# Designing a nanobody against a bacterial DUF2508 family protein

Target sequence: MFGKKKNPATYDEKYLLQELMMTKKAMYTAYSNLDNVTDPDLIDCYIYQLNSEQKRYNYLLAKAKESQLSASEF

Starting nanobody, numbered sequentially along the chain: QVQLVESGGGLVQAGGSLRLSCAASGYTSSIRWWGWFRQAPGKEREGVAAMNVKGDKTLYADSVKGRFTISRDKGKNTVYLQMDSLKPEDTATYYCAAIILDSSGIVILQWGQGTQVTVSS

Backbone model:
Amino acid sequence: MFGKKKNPATYDEKYLLQELMMTKKAMYTAYSNLDNVTDPDLIDCYIYQLNSEQKRYNYLLAKAKESQLSASEF
Amino acid sequence: QVQLVESGGGLVQAGGSLRLSCAASGYTSSIRWWGWFRQAPGKEREGVAAMNVKGDKTLYADSVKGRFTISRDKGKNTVYLQMDSLKPEDTATYYCAAIILDSSGIVILQWGQGTQVTVSS
């Protein structure tokens, strides 16, 4: 099975997984802070944080899937 | 996977009223927060109103407090924004948002496509 070429970013794949985990934790932290908020201006802050982290999460997830697809064999 | 669809936007005279609706479909039992946001041309999207799923916590932007009311139907996955005493500065695209926490602990912020509200002087 010598036609199989892994994405040269195996090191990048490890970083992608670590970044996904950190982004997921950041989103949960923003959500948890929302439950304790009383100031509407802080709601905007936490929603902007959630939106930003979700965009980053989706970007990293797409990169991880792209890496898996390019490395996939039957 | 949750989809949000807003409705009820339109053209209204200053001092008038509108009620926006946001219907959710999909895995709606995972919704923990509802929100309404708005964006006028050339401006940042801003929070207008929010409520938790239990309904015991509601928050409003100072600019709409006393004029707008967020509410939801118990047993239905629909949230409303009652907008009274409308002003031309309320003209914007209004977006529904939901914060979803699934059983795996993943937090998702879901947006609707928006509905236009235009308040004429």

All structures and binding effects here are computed predictions, not measurements.

## Round 1

Q: How would I99V change the starting nanobody's interaction with the target?

A: It is predicted to strengthen it greatly, and this design becomes the current lead. In CDR3, Ile99 touches target Tyr31, Ile47 and Leu50; the smaller valine releases Ile47. Binder Trp33 gives up target Tyr31 and Asp35 for Ile43 and Ile47, suggesting that the extra room improves hydrophobic fit.

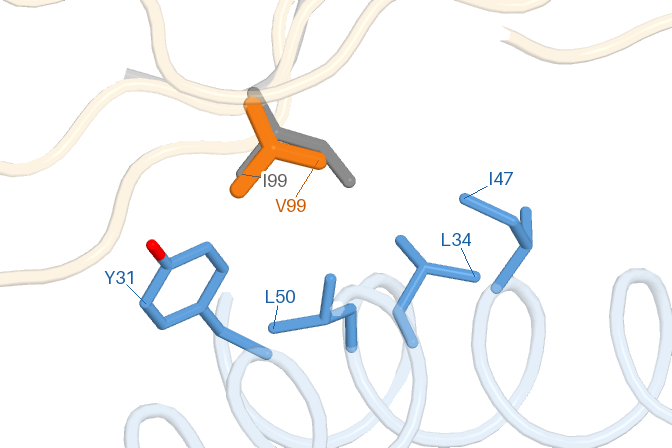
I99V beside target Tyr31, Ile47 and Leu50, with the old side chain gray, the new orange and target residues blue. Here and below, any dashes link polar atoms that lie close in one sampled model; the text counts only contacts that most of the models share.

## Round 2

Q: Suppose K54R goes into the current lead. Is that an upgrade?

A: No, the prediction is a wash, so Lys54 stays. At this CDR2 position, neither positive side chain holds a lasting contact with the target.

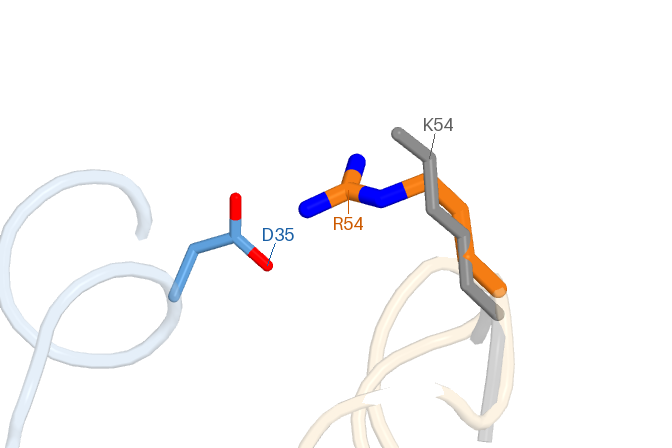
K54R with target Asp35.

## Round 3

Q: Are V99I, S104W and L109Y together favourable or unfavourable?

A: Strongly unfavourable, as modelled, and all are dropped. The variant cannot be placed reliably. In the lead's CDR3, Ser104 makes a backbone hydrogen bond with target Lys24, while Val99 and Leu109 meet target Leu50. Added bulk may crowd the interface, but no swap can be blamed alone.

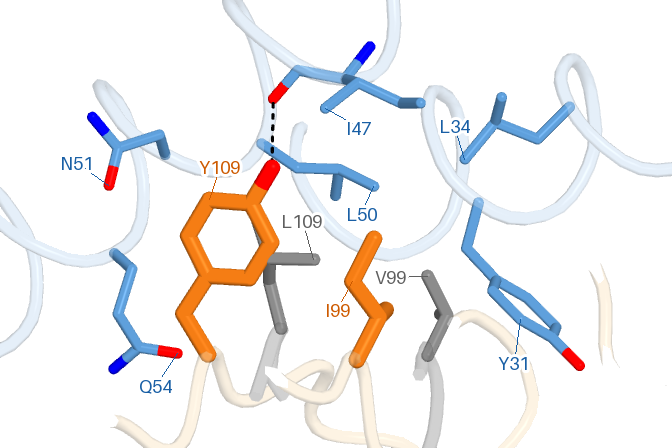
L109Y and V99I near target Tyr31, Ile47, Leu50 and Asn51.

## Round 4

Q: Does I108S strengthen binding?

A: No, predicted binding gets weaker, and Ile108 stays. Both side chains at this CDR3 position only graze target Gln54, so the contacts leave the loss unexplained.

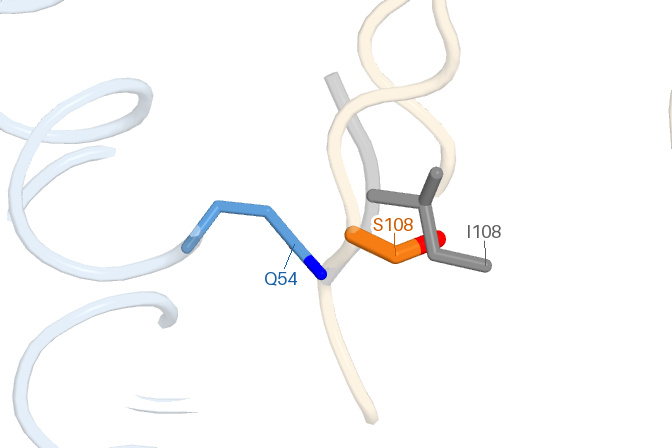
I108S with target Gln54.

## Round 5

Q: What impact does L101F have on binding strength?

A: Predicted strength is essentially unaffected, so Leu101 remains. This CDR3 leucine rests against target Tyr28. Phenylalanine also reaches target Tyr31, but the extra aromatic contact brings no clear benefit.

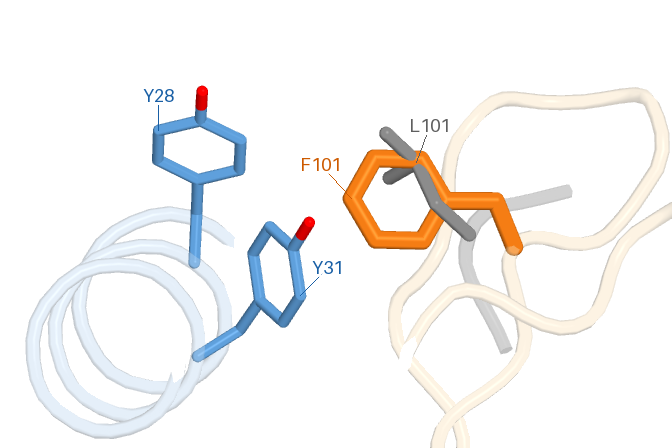
L101F beside target Tyr28 and Tyr31.

## Round 6

Q: How would V107P change the interaction?

A: It likely wouldn't, the prediction says, and the lead stands. Like valine, proline at this CDR3 position meets target Met27, Tyr28 and Tyr31, so either compact nonpolar residue seems to fit. Binder Gly105 gains a backbone hydrogen bond to target Tyr28, while binder Leu101 loses touch with that ring.

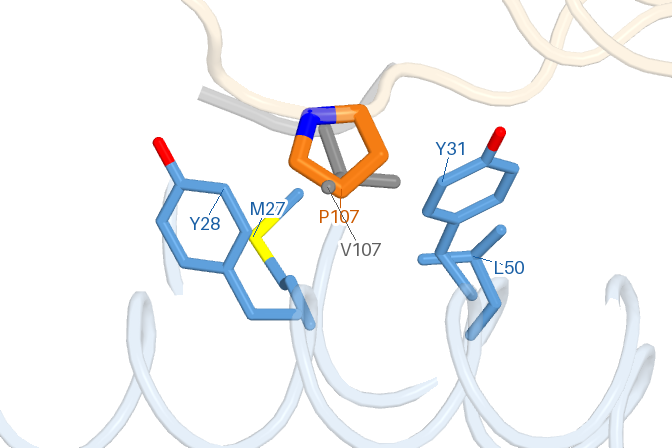
V107P beside target Met27, Tyr28 and Tyr31.

## Round 7

Q: Would swapping in L109M be an upgrade?

A: No, it is a large predicted downgrade, and Leu109 stays. This CDR3 leucine lies against target Ile47, Leu50 and Asn51, and methionine loses Asn51. Binder Trp33 leaves target Ile43 and Ile47, and binder Asp62 approaches the like-charged target Asp41. Leucine's branched shape may help seat the whole nanobody.

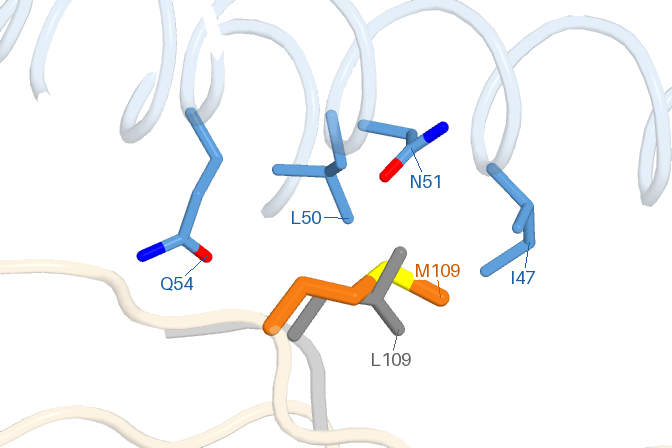
L109M near target Ile47, Leu50, Asn51 and Gln54.

## Round 8

Q: Is combining W33F, K54R and I106L favourable or unfavourable?

A: Favourable in the prediction, and all three enter the current lead. In CDR1, Phe33 keeps tryptophan's contact with target Leu34 but loses Ile43 and Ile47. Binder Arg54 stays unengaged, and CDR3 Leu106 meets target Lys24 and Tyr57 as isoleucine did. Framework Trp111 regains a hydrogen bond to target Asn51, lost in round 1. K54R alone was neutral, and the gain cannot be assigned to one swap.

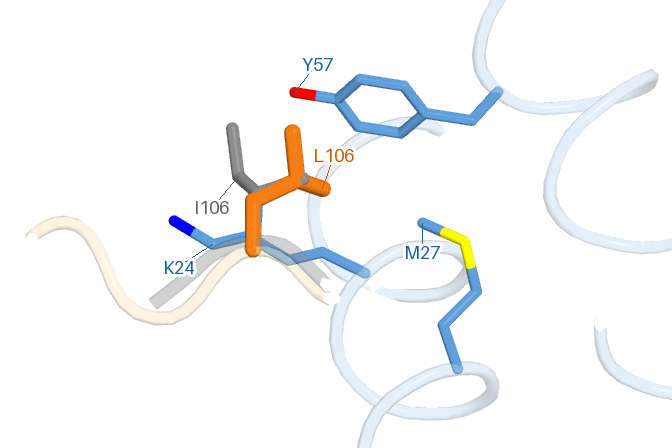
I106L beside target Lys24, Met27 and Tyr57.

## Round 9

Q: Does N52I strengthen binding?

A: Yes, it is predicted to, and it joins the lead. In CDR2, Asn52 has no persistent partner, whereas isoleucine leans against target Asp35. Binder Arg54 now forms a salt bridge with Asp35 and takes over from binder Lys57 in hydrogen bonding to its backbone. Isoleucine may position the loop so that these opposite charges can pair.

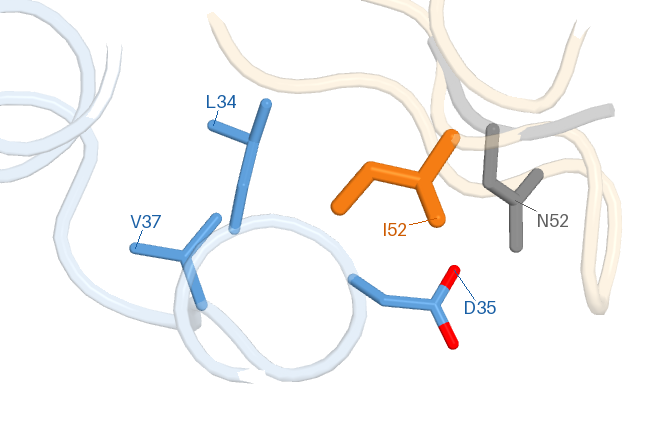
N52I near target Leu34, Asp35 and Val37.

## Round 10

Q: What impact do R32E, R54H and L109S have together?

A: Predicted binding strength falls sharply, and none is kept. No dependable complex emerges. The swaps replace CDR1 Arg32, which lies against target Tyr31, along with the arginine paired with target Asp35 and the leucine covering target Ile47 and Leu50. Any of these losses could contribute.

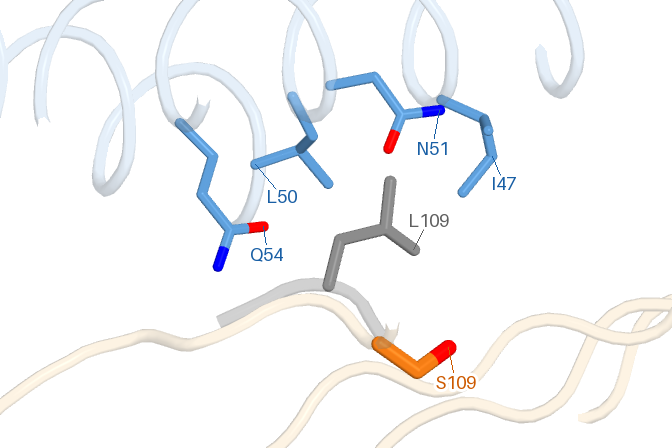
L109S near target Ile47, Leu50, Asn51 and Gln54.

## Round 11

Q: How would V99W change the interaction?

A: It is expected to weaken it severely, so Val99 stays. Valine touches target Leu50, whereas the tryptophan variant finds no convincing placement. Since isoleucine also fares worse than valine, space here is probably tight.

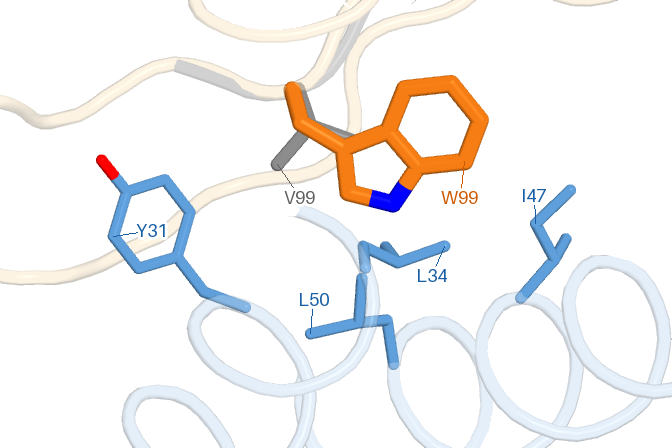
V99W among target Tyr31, Leu34, Ile47 and Leu50.

## Round 12

Q: Suppose I108V goes in. Is that an upgrade?

A: No, it is modelled as a wash, and the lead is unchanged. Valine, like isoleucine, only brushes target Gln54, so trimming this peripheral side chain has little interface to disturb.

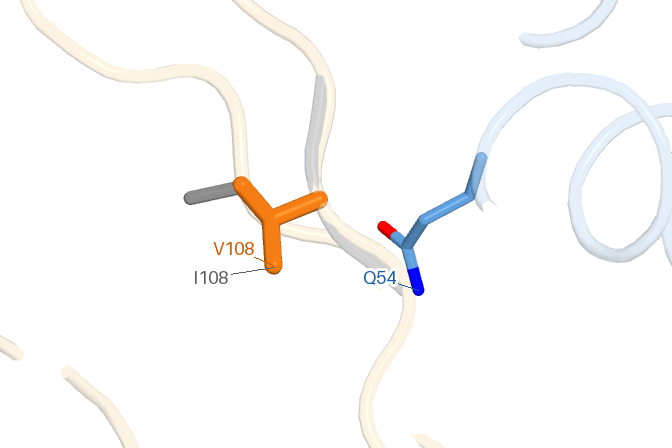
I108V with target Gln54.

## Round 13

Q: Is L109Q favourable or unfavourable?

A: Unfavourable, by prediction, so Leu109 remains. Glutamine keeps the contact with target Asn51 and the backbone hydrogen bond with target Gln54. However, it trades leucine's nonpolar contacts with target Ile47 and Leu50 for a hydrogen bond to the Ile47 backbone, apparently a poor exchange on this hydrophobic patch.

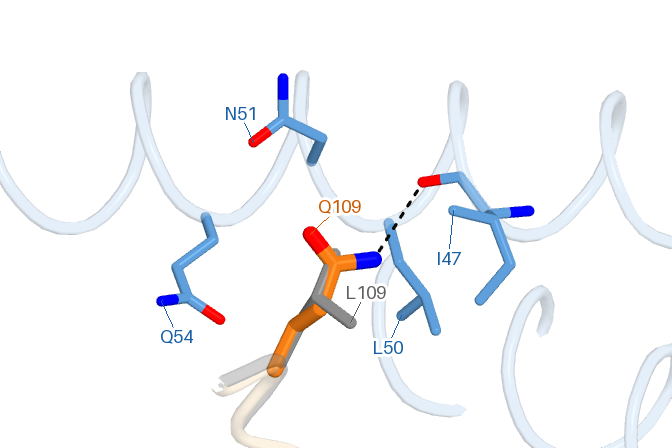
L109Q near target Ile47, Leu50, Asn51 and Gln54.

## Round 14

Q: Do V99P, V107L and L109M together strengthen binding?

A: No, computed binding gets much weaker, and all are discarded. These CDR3 positions cover the target from Met27, Tyr28 and Tyr31 across to Ile47 and Leu50, but the variant's placement is too uncertain to read. L109M was damaging alone and may account for the drop.

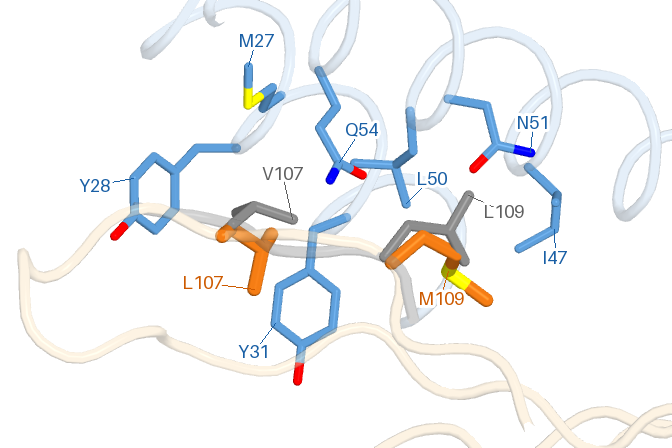
V107L and L109M near target Met27, Tyr28, Tyr31, Ile47 and Leu50.

## Round 15

Q: What is the joint impact of I100L, L101V and I108S?

A: Predicted strength holds about level, and the lead stands. In CDR3, position 100 stays disengaged, Val101 keeps target Tyr31 but loses Tyr28, and Ser108 still skims target Gln54. I108S hurt in round 4, so its effect seems to depend on the surrounding sequence.

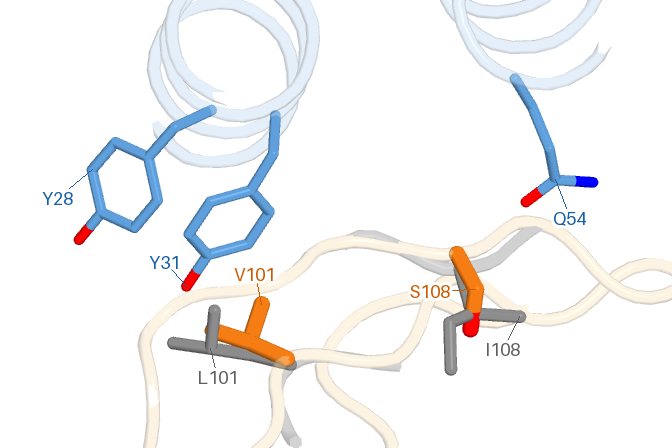
L101V and I108S with target Tyr28, Tyr31 and Gln54.

## Round 16

Q: How would R32D, F33S and K57E change the interaction?

A: They are predicted to weaken it greatly and are dropped. No trustworthy arrangement is found. In the lead, Arg32 meets target Tyr31, Phe33 covers target Leu34, Ile43 and Ile47, and CDR2 Lys57 hydrogen bonds to the target's Val37 backbone. Losing the ring and adding negative charge near an aspartate-rich surface may both hurt.

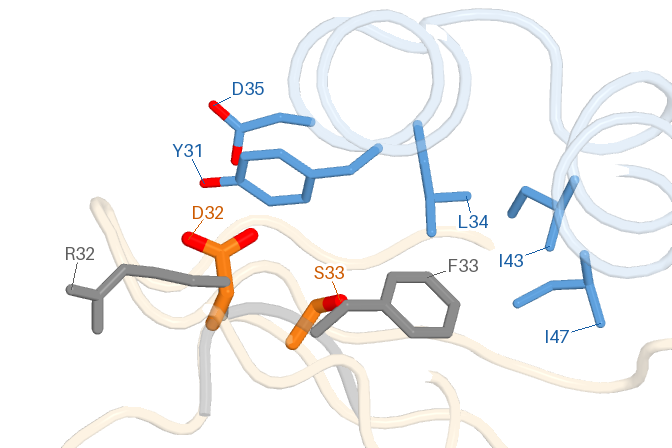
R32D and F33S, overlaid on the earlier design's pose, near target Tyr31, Leu34, Asp35, Ile43 and Ile47.

## Round 17

Q: Would R54H, L59S and L106I together be an upgrade?

A: No, they are a predicted downgrade, and none is adopted. Binder His54 touches target Asp35 but loses arginine's salt bridge and hydrogen bonds. In CDR2, Ser59 hydrogen bonds to the target's Thr38 backbone but gives up leucine's contacts with target Pro40 and Ile43. Binder Ile106 loses target Tyr57. The cost may be shared.

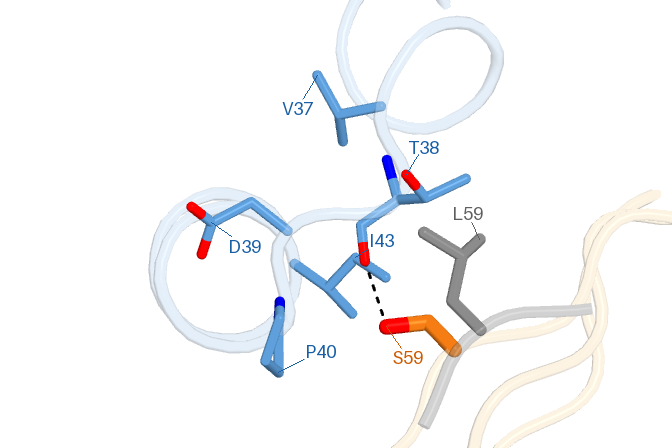
L59S near target Thr38, Pro40 and Ile43.

## Round 18

Q: Is L59F favourable or unfavourable?

A: Neither; it looks neutral in the prediction, so Leu59 stays. Phenylalanine keeps target Thr38, Pro40 and Ile43 and adds Val37. Binder Lys57 loses its hydrogen bond to that valine's backbone, perhaps offsetting the gain.

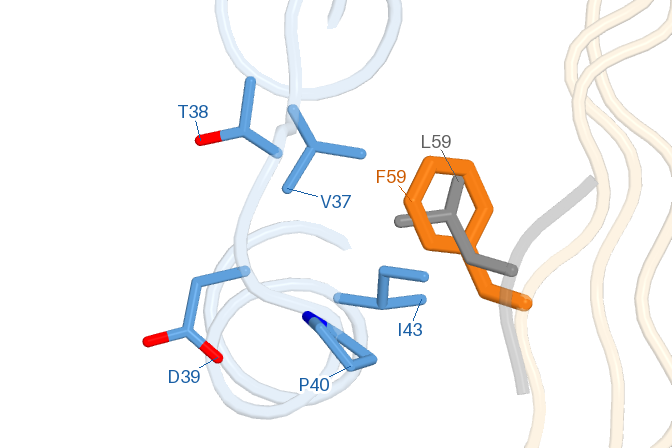
L59F near target Val37, Thr38, Pro40 and Ile43.

## What this target wants from a binder

The best design, from round 9, carries W33F, N52I, K54R, I99V and I106L. Its interface is confidently modelled, and its predicted binding is far better than the starting nanobody's.

Final sequence: QVQLVESGGGLVQAGGSLRLSCAASGYTSSIRFWGWFRQAPGKEREGVAAMIVRGDKTLYADSVKGRFTISRDKGKNTVYLQMDSLKPEDTATYYCAAVILDSSGLVILQWGQGTQVTVSS

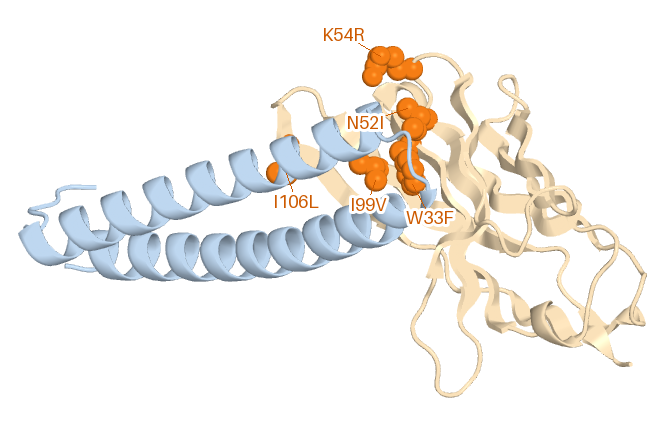
The final complex, with the target pale blue, the binder pale orange and side chains that differ from the start as orange spheres.

The predictions favor close-fitting nonpolar side chains against the target's helices. Binder position 99 suits a small valine beside target Leu50, and position 109 suits leucine across target Ile47, Leu50 and Asn51. Binder Phe33 and Phe37 cover target Ile43 and Ile47, while binder Leu101 and Val107 meet target Tyr28 and Tyr31. Phenylalanine is tolerated at binder positions 59 and 101, and proline at 107.

Near target Asp35, the predictions favor binder Ile52 alongside a positively charged Arg54. They disfavor larger residues at binder position 99, methionine or glutamine at 109, and serine alone at 108. Acidic swaps at binder positions 32 and 57 also look risky, though they appear only in combinations.